Designing a minibinder against a MaoC domain dehydratase

The target is a MaoC domain protein dehydratase from Alphaproteobacteria, possibly a single domain of it: MSDVRSIALDEMEIGLSAEAVRTVTEEDLDMFAKVSGDYNPVHMDEEFARATPFRGRIAHGALVASYISGVLGNQLPGPGAIFLGLNMRFFHPTRIGDEVRTRVEVKSVDLKSRKAVMDCTCYVGDKLTMQAEAEVMVRKRHRKAGD

The starting design is a helical minibinder of 94 residues: SGITEEEKEELIELIDAMEFHFKKGQETQALEAALKMPPLIFKAEGDLDFLEIVLKRILKILEKYGGENEYFKLMVEWLKEMLEKVKEKKKAQS

The two are predicted to dock like this:
Amino acid sequence: MSDVRSIALDEMEIGLSAEAVRTVTEEDLDMFAKVSGDYNPVHMDEEFARATPFRGRIAHGALVASYISGVLGNQLPGPGAIFLGLNMRFFHPTRIGDEVRTRVEVKSVDLKSRKAVMDCTCYVGDKLTMQAEAEVMVRKRHRKAGD
Amino acid sequence: SGITEEEKEELIELIDAMEFHFKKGQETQALEAALKMPPLIFKAEGDLDFLEIVLKRILKILEKYGGENEYFKLMVEWLKEMLEKVKEKKKAQS
């Protein structure tokens, strides 16, 4: 709590970045299906998925995309940021057991609108699994000292 | 077990959507259409003439537009294997 810090609008510099790592679990797919309503058997039924091109279950693309929300909300800009948009592309399937490294980087900042554009990537090992451009609204600095 | 006429229409619409999105440079939307196809393709295994037509069309589109994206490469390999099996089954039935 006392160490939690958000990056204020005037601290948002082009090139600033943050990363997080999450391993995809079977439980994650179950929970994501429940909250999203997406029960496509390519994600949920190993026997079905084994007969598809993927030869086994793959994670929901949106589950992997949600890791971007985690980095934006927890780290950069962090608490107080409002997620406005996400434009994404997928390049490789992500599987149960994969360790996903998610990185966001500040691409541009508009001080008037309080919006930032973030370059986002997800990797498993050296494979780029998805790339996205996120738009966020960034909180202004707290007005305690320096009004 | 089998594909209804409505489901055949749905599969054709997905194929049309995938091609349309590729032509517009909208690869993610093309992928979304492609990922919805396998359940309908499996249902189509009960109609080998229809299945052969759609597999050939999907392959033509993916080989033209799919490039190096791993999702599409995996689909091309899978569809080629399936098409070979369909051709052999049809020959055995005639």
């Amino acid at each position: 709590m006392s160490d939690v810090r958000s990056i204020a609008l005037d601290e948002m510099e082009i090139g600033l970045s943050a990363e997080a790592v999450r391993t995809v679990t079977e439980e994650d797919l179950d929970m994501f299906a429940k909250v999203s309503g997406d029960y496509n058997p390519v994600h949920m039924d190993e026997e079905f998925a084994r007969a598809t091109p993927f030869r086994g279950r793959i994670a929901h693309g949106a589950l992997v995309a949600s890791y971007i929300s985690g980095v934006l909300g927890n780290q950069l800009p962090g608490p107080g940021a409002i997620f406005l948009g996400l434009n994404m592309r997928f390049f490789h399937p992500t599987r149960i057991g994969d360790e996903v490294r998610t990185r966001v980087e500040v691409k541009s900042v508009d001080l008037k609108s309080r919006k930032a554009v973030m370059d986002c990537t997800c990797y498993v090992g050296d494979k780029l699994t998805m790339q996205a451009e996120a738009e966020v609204m960034v909180r202004k600095r707290h007005r305690k000292a320096g009004d | 077990s089998g594909i209804t006429e409505e489901e055949k229409e749905e599969l054709i619409e997905l194929i049309d959507a995938m091609e349309f999105h590729f032509k517009k440079g909208q690869e993610t939307q093309a992928l979304e259409a492609a990922l919805k196809m396998p359940p309908l393709i499996f249902k189509a295994e009960g109609d080998l003439d229809f299945l052969e037509i759609v597999l050939k069309r999907i392959l033509k589109i993916l080989e033209k537009y799919g490039g190096e994206n791993e999702y599409f490469k995996l689909m091309v390999e899978w569809l080629k294997e399936m098409l070979e099996k369909v051709k052999e089954k049809k020959k055995a039935q005639s």

The site is built mainly from two stretches of the target. One runs from helical F48 and A51 into a loop carrying T52, P53, F54 and R55. The other runs from the strand residues M88, R89 and F90 into a loop carrying F91, H92 and P93. The binder faces them with its second and fourth helices and the loop leading into the fourth.

All structures here are computed, so every effect on binding is a prediction rather than a measurement. Each trial mutates the best design so far, called the parent sequence, and is compared with it.

Trial 1 is T28N, in the binder's second helix. The threonine hydrogen-bonds to the backbone of target M88 and rests against target F90. Introduced into this binder, T28N is a predicted setback for binding. The variant has no reliable modeled placement, so its contacts cannot be read. Asparagine can still form hydrogen bonds, but it lacks the methyl group that may suit the neighboring aromatic ring.

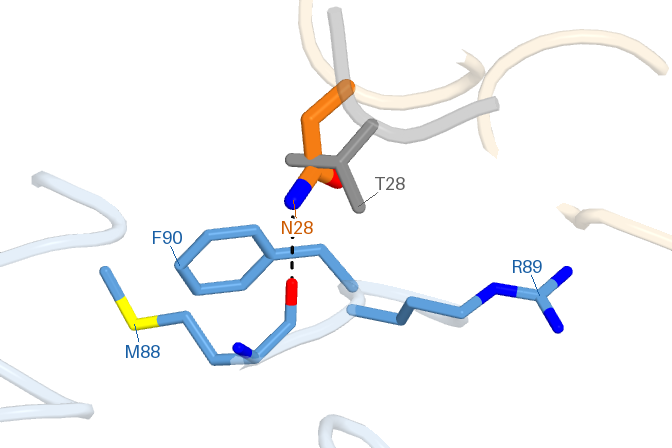
T28N is shown beside target M88, R89 and F90, with the old side chain gray, the new one orange and target residues blue. Each close-up shows one of several predicted models, with close polar atoms joined by dashes; the text counts only contacts that most of the models share.

Trial 2 is M82Q, in the fourth helix, where the methionine makes no lasting contact with the target. In the prediction, the mutation seems neutral for binding. Glutamine does not engage the target either, which may be why a more polar side chain matters little. The parent sequence keeps methionine.

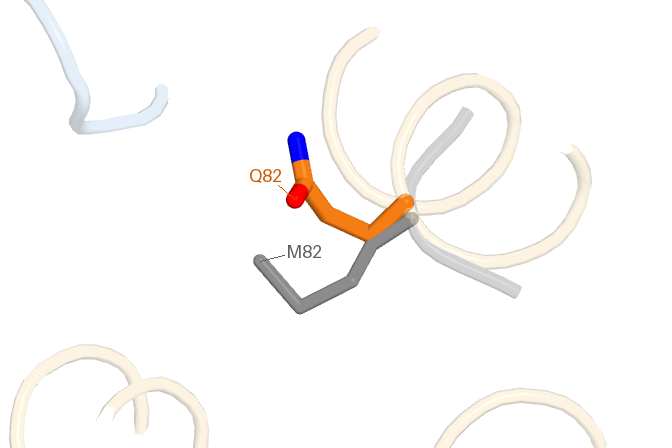
M82Q is shown with no target residue close enough to draw.

Trial 3 is F42M, in the second helix. The phenylalanine lies against target F48, A51 and T52. For this mutation, predicted binding is weakened relative to the parent sequence. How the variant sits on the target is uncertain. Methionine is also hydrophobic, so the result suggests that the broad, rigid ring supplies something a flexible chain cannot.

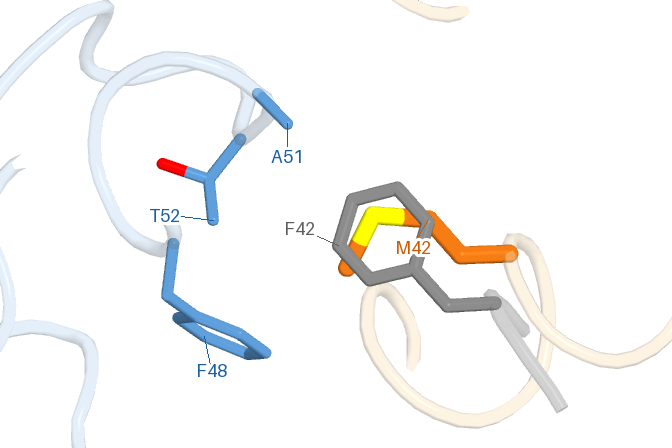
F42M is shown with target F48, A51 and T52.

Trial 4 is L62V, in the third helix, at a position with no steady contact with the target. Applied to the parent sequence, L62V is predicted to favor binding. Valine also stays out of the interface, so the contacts do not explain the gain, although a smaller side chain might adjust how the binder's helices fit together. L62V is carried forward.

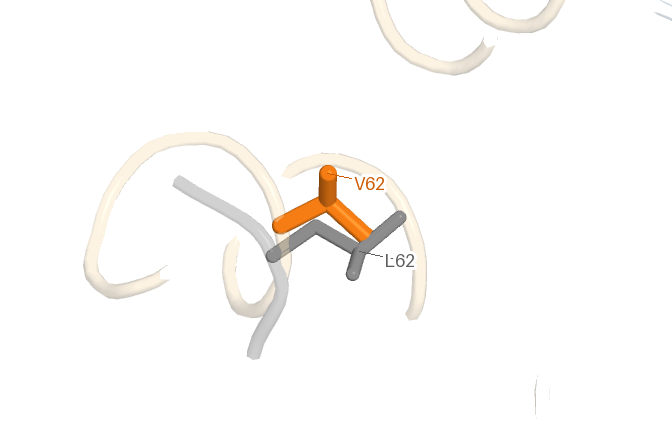
L62V is shown with no target residue near enough to appear.

Trial 5 returns to T28N, now alongside V62. The threonine still bonds to the backbone of target M88 and touches target F90. In this binder, the mutation is a setback for computed binding. The modeled asparagine hydrogen-bonds to the backbones of target M88 and F90 and leans on target R89, while binder W78 gains packing against target A51. Position 28 no longer packs against F90, however. An added hydrogen bond may not repay that loss and the cost of stripping water from an amide.

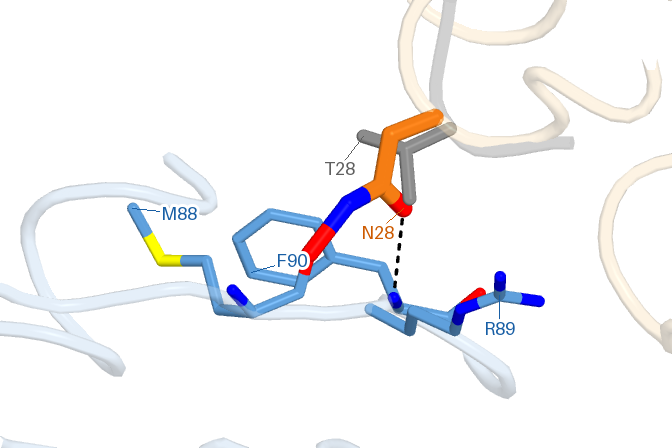
T28N is shown with target M88, R89 and F90.

Trial 6 is K36N, in the second helix, where the lysine has no persistent partner on the target. Judging by the prediction, it seems to hurt binding badly. No dependable bound arrangement emerges, and no lost target contact accounts for the result. Asparagine is a poorer helix former than lysine, so it may unsettle a helix that presents several interface residues.

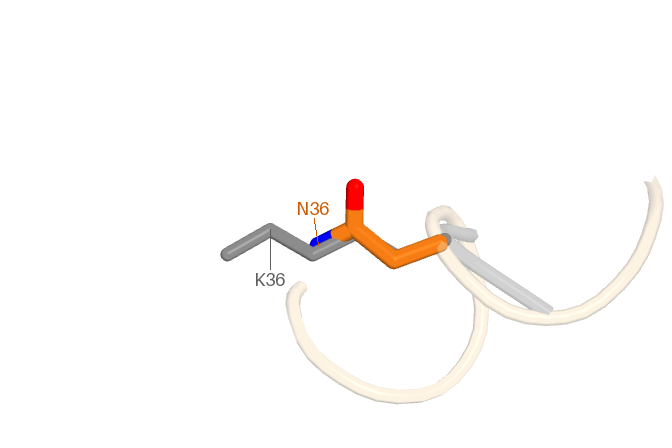
K36N is laid onto the parent's pose, with no target residue close enough to draw.

Trial 7 is F42D, replacing the ring that meets target F48, A51 and T52. The prediction for this mutation is weaker binding than the parent sequence. Aspartate makes no steady contact with the target. Elsewhere, binder L35 gains a backbone hydrogen bond to target N40 and binder P38 reaches target F48, apparently without making up the loss. A short, charged side chain is probably a poor cover for this largely nonpolar patch.

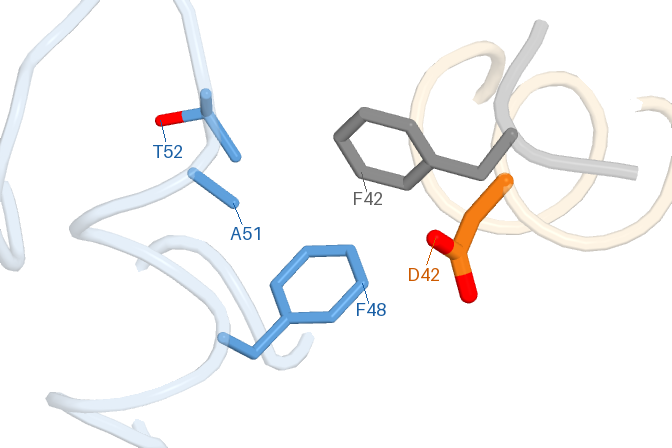
F42D is shown with target F48, A51 and T52.

Trial 8 is L31D, in the second helix. The leucine only grazes target F90. Applied to the parent sequence, L31D strongly disfavors predicted binding, and the variant cannot be placed on the target with confidence. A residue with little direct contact can still matter: leucine may support the binder's own packing, whereas aspartate would put a charge beside an aromatic surface and could weaken the helix.

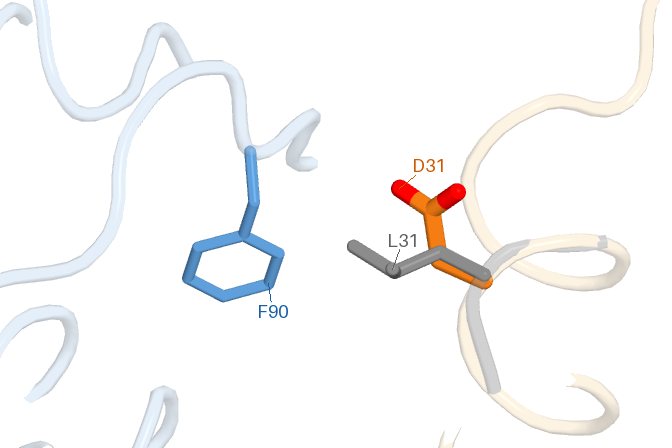
L31D is laid onto the parent's pose beside target F90.

Trial 9 is P39A, at a proline in the second helix that touches target F48. Introduced into this binder, P39A is a predicted improvement for binding. Alanine keeps the contact with F48, so the likely explanation lies in the backbone. Proline lacks the amide hydrogen used in helical hydrogen bonding, and alanine restores it while remaining small and nonpolar. The parent sequence becomes P39A+L62V.

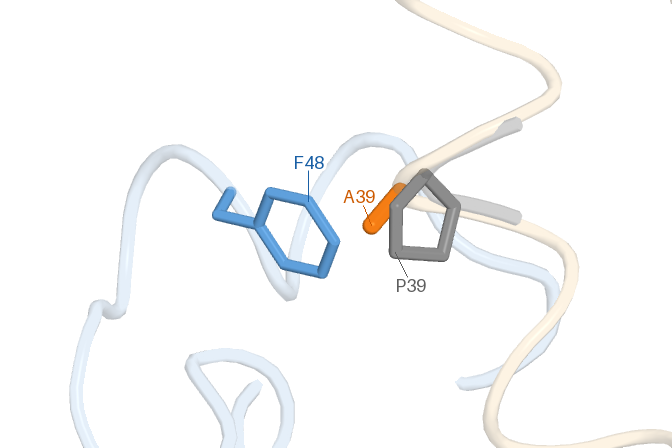
P39A is shown with target F48.

Trial 10 is E81D, in the fourth helix, where the glutamate forms a salt bridge with target R55. As modeled, this seems to hurt binding greatly. The variant's position on the target is unresolved. Aspartate keeps the charge but is shorter by one methylene group, so it may fail to reach the arginine, and it is also less favorable in a helix.

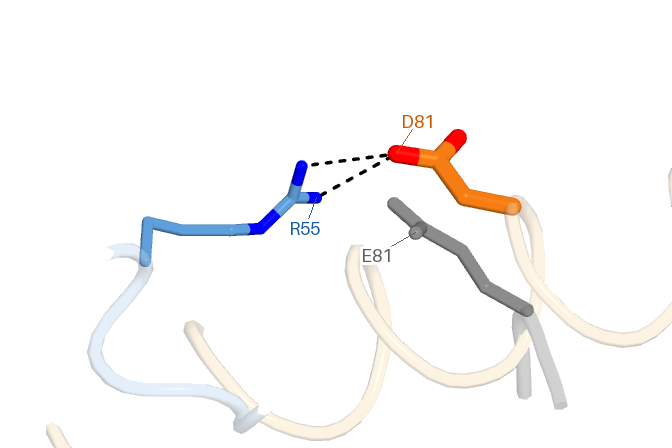
E81D is shown with target R55.

Trial 11 is Y71H, near the start of the fourth helix. The tyrosine bridges both stretches of the site, touching target F54, F90, F91, H92 and P93. For this mutation, computed binding is weakened relative to the parent sequence. Histidine touches the same residues, although binder L74 loses a contact with target P93. The smaller, more polar ring probably fills this hydrophobic space less well, even with the same neighbors.

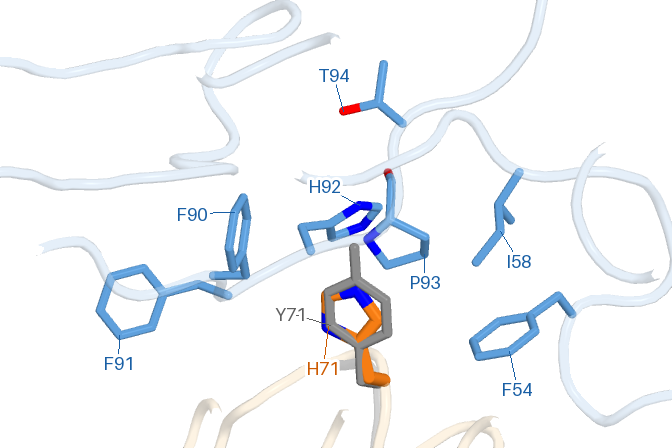
Y71H is shown among target F54, I58, F90, F91, H92, P93 and T94.

Trial 12 is L35F, in the second helix, where the leucine sits against target F54. Applied to the parent sequence, L35F is expected to disfavor binding sharply. The modeled complex is too uncertain to supply new contacts. One plausible reading is that the space beside F54 fits leucine but cannot accept a larger, rigid ring.

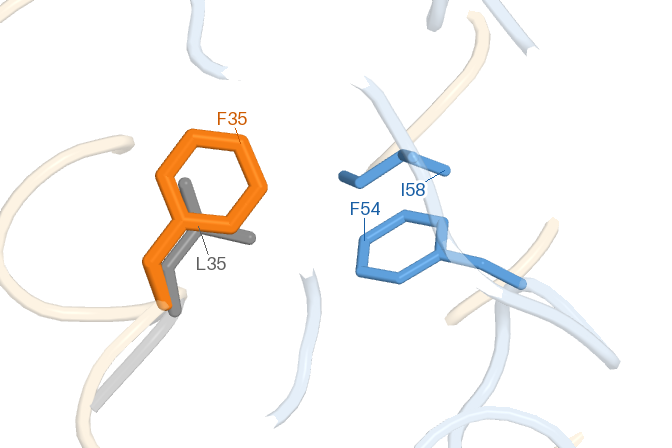
L35F is laid onto the parent's pose beside target F54 and I58.

Trial 13 is N69A, in the loop before the fourth helix. The asparagine hydrogen-bonds to the backbone of target F90 and lies against target F91. In this binder, N69A is a major setback for predicted binding. Alanine loses the hydrogen bond and only brushes those residues. Binder L74 also loses its contact with target P93, while binder L35 gains a backbone hydrogen bond to target N40 and binder P38 meets target F48. The asparagine amide probably fastens the loop to the target strand, which a methyl group cannot do.

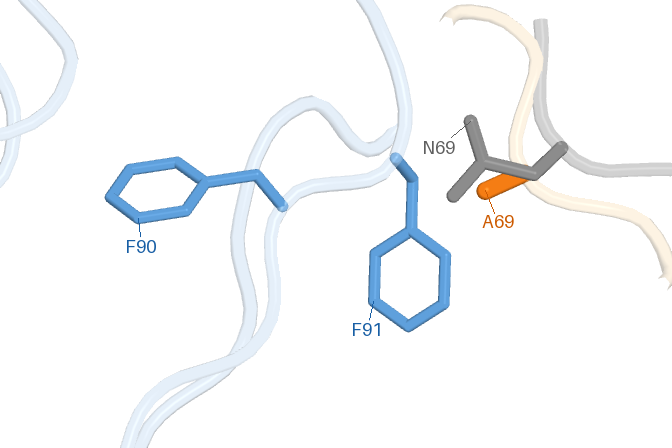
N69A is shown with target F90 and F91.

Trial 14 is P38F, in the second helix. In the parent sequence, this proline contacts target T52. By the prediction, the mutation seems to help binding greatly. Phenylalanine keeps T52 and extends across target F48, P53 and F54. The ring likely buries nonpolar surface that proline leaves uncovered, and removing proline may also steady the helix, though this trial cannot separate the two effects. P38F joins P39A+L62V in the parent sequence.

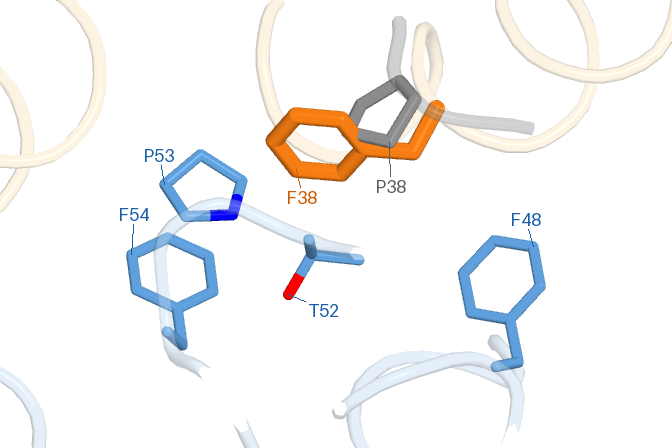
P38F is shown with target F48, T52, P53 and F54.

Trial 15 is W78F, in the fourth helix. The tryptophan hydrogen-bonds to the backbone of target A51 and rests on target T52 and P53. Here predicted binding is much weakened relative to the parent sequence. Phenylalanine touches A51, T52 and P53 but has no ring NH to donate a hydrogen bond. That missing bond is the likely cause, perhaps together with the smaller ring surface.

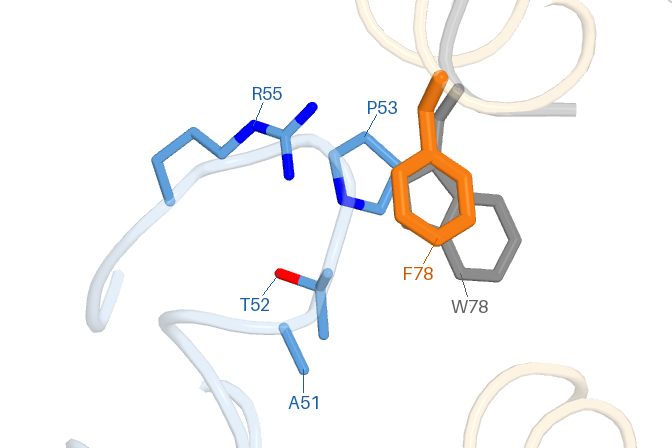
W78F is shown with target A51, T52, P53 and R55.

Trial 16 is F42P, again at the phenylalanine covering target F48, A51 and T52. Applied to the parent sequence, F42P heavily disfavors modeled binding. Proline holds no steady contact with the target, and the losses spread: binder F38 and A39 both leave target F48, and binder T28 no longer packs against target F90. This pattern suggests that proline distorts or shifts the second helix as well as removing the ring.

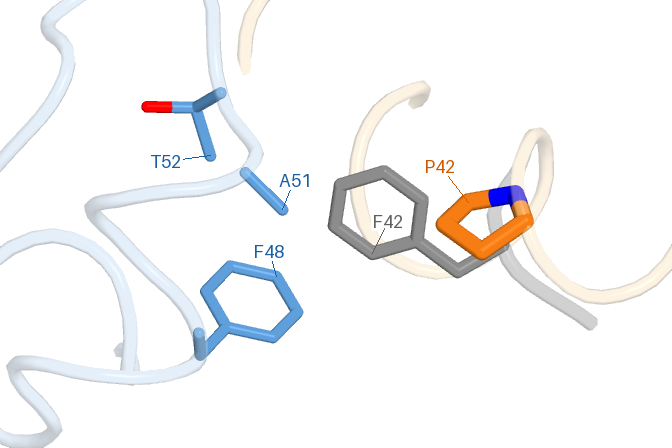
F42P is shown with target F48, A51 and T52.

Trial 17 is E27Q, early in the second helix, where the glutamate forms a salt bridge with target R89. Introduced into this binder, E27Q is predicted to be a roughly neutral change for binding. Glutamine has no lasting contact with the target, so the salt bridge appears to contribute little, perhaps because water competes for both charges. The parent sequence keeps glutamate.

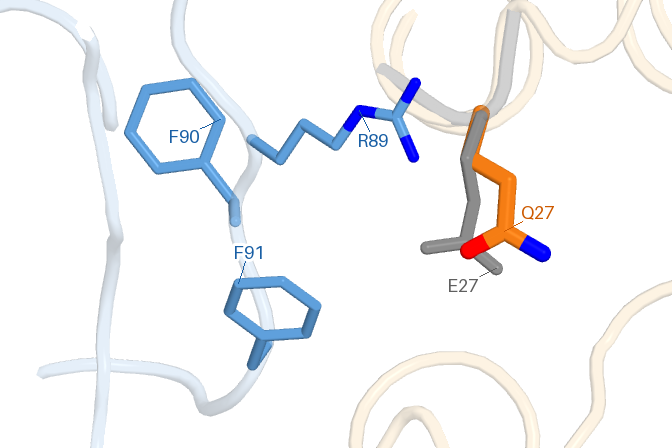
E27Q is shown with target R89, F90 and F91.

The best design overall is P38F+P39A+L62V. It is predicted to bind far better than the starting design, and its interface is modeled with confidence.

Its sequence is: SGITEEEKEELIELIDAMEFHFKKGQETQALEAALKMFALIFKAEGDLDFLEIVLKRILKIVEKYGGENEYFKLMVEWLKEMLEKVKEKKKAQS

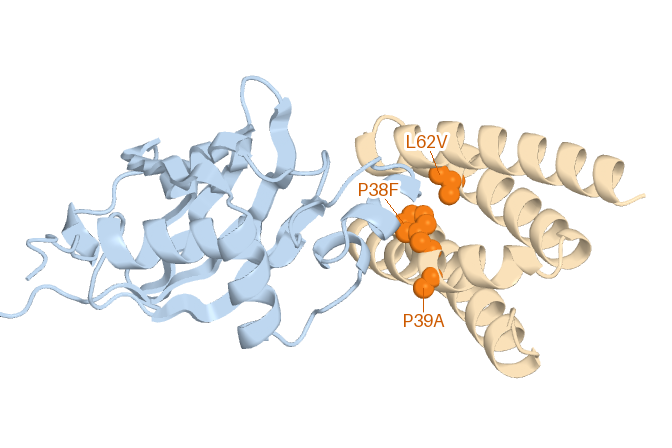
The final complex is shown with the target pale blue, the binder pale orange and the side chains changed by P38F+P39A+L62V as orange spheres.

Against this target, the predictions favor a fitted hydrophobic cover over the patch formed by F48, A51, T52, P53 and F54. The binder's second helix supplies it with phenylalanines at 38 and 42, a small alanine at 39 and leucine at 35. From the fourth helix, binder Y71 links this patch to the target stretch from F90 to P93, and does so better than histidine. Away from the interface, valine is preferred to leucine at binder position 62, for reasons the contacts do not reveal.

The predictions also favor polar groups with the right reach and geometry. Binder T28, N69 and W78 hydrogen-bond to the target backbone at M88, F90 and A51, respectively, and binder E81 pairs with target R55. By contrast, binder positions 27 and 82 accept glutamine with little predicted effect. The binder changes to avoid are aspartate in place of L31, F42 or E81, methionine or proline at 42, a bulky ring at 35, asparagine at 28 or 36, and removal of the side-chain hydrogen-bond donors at 69 and 78.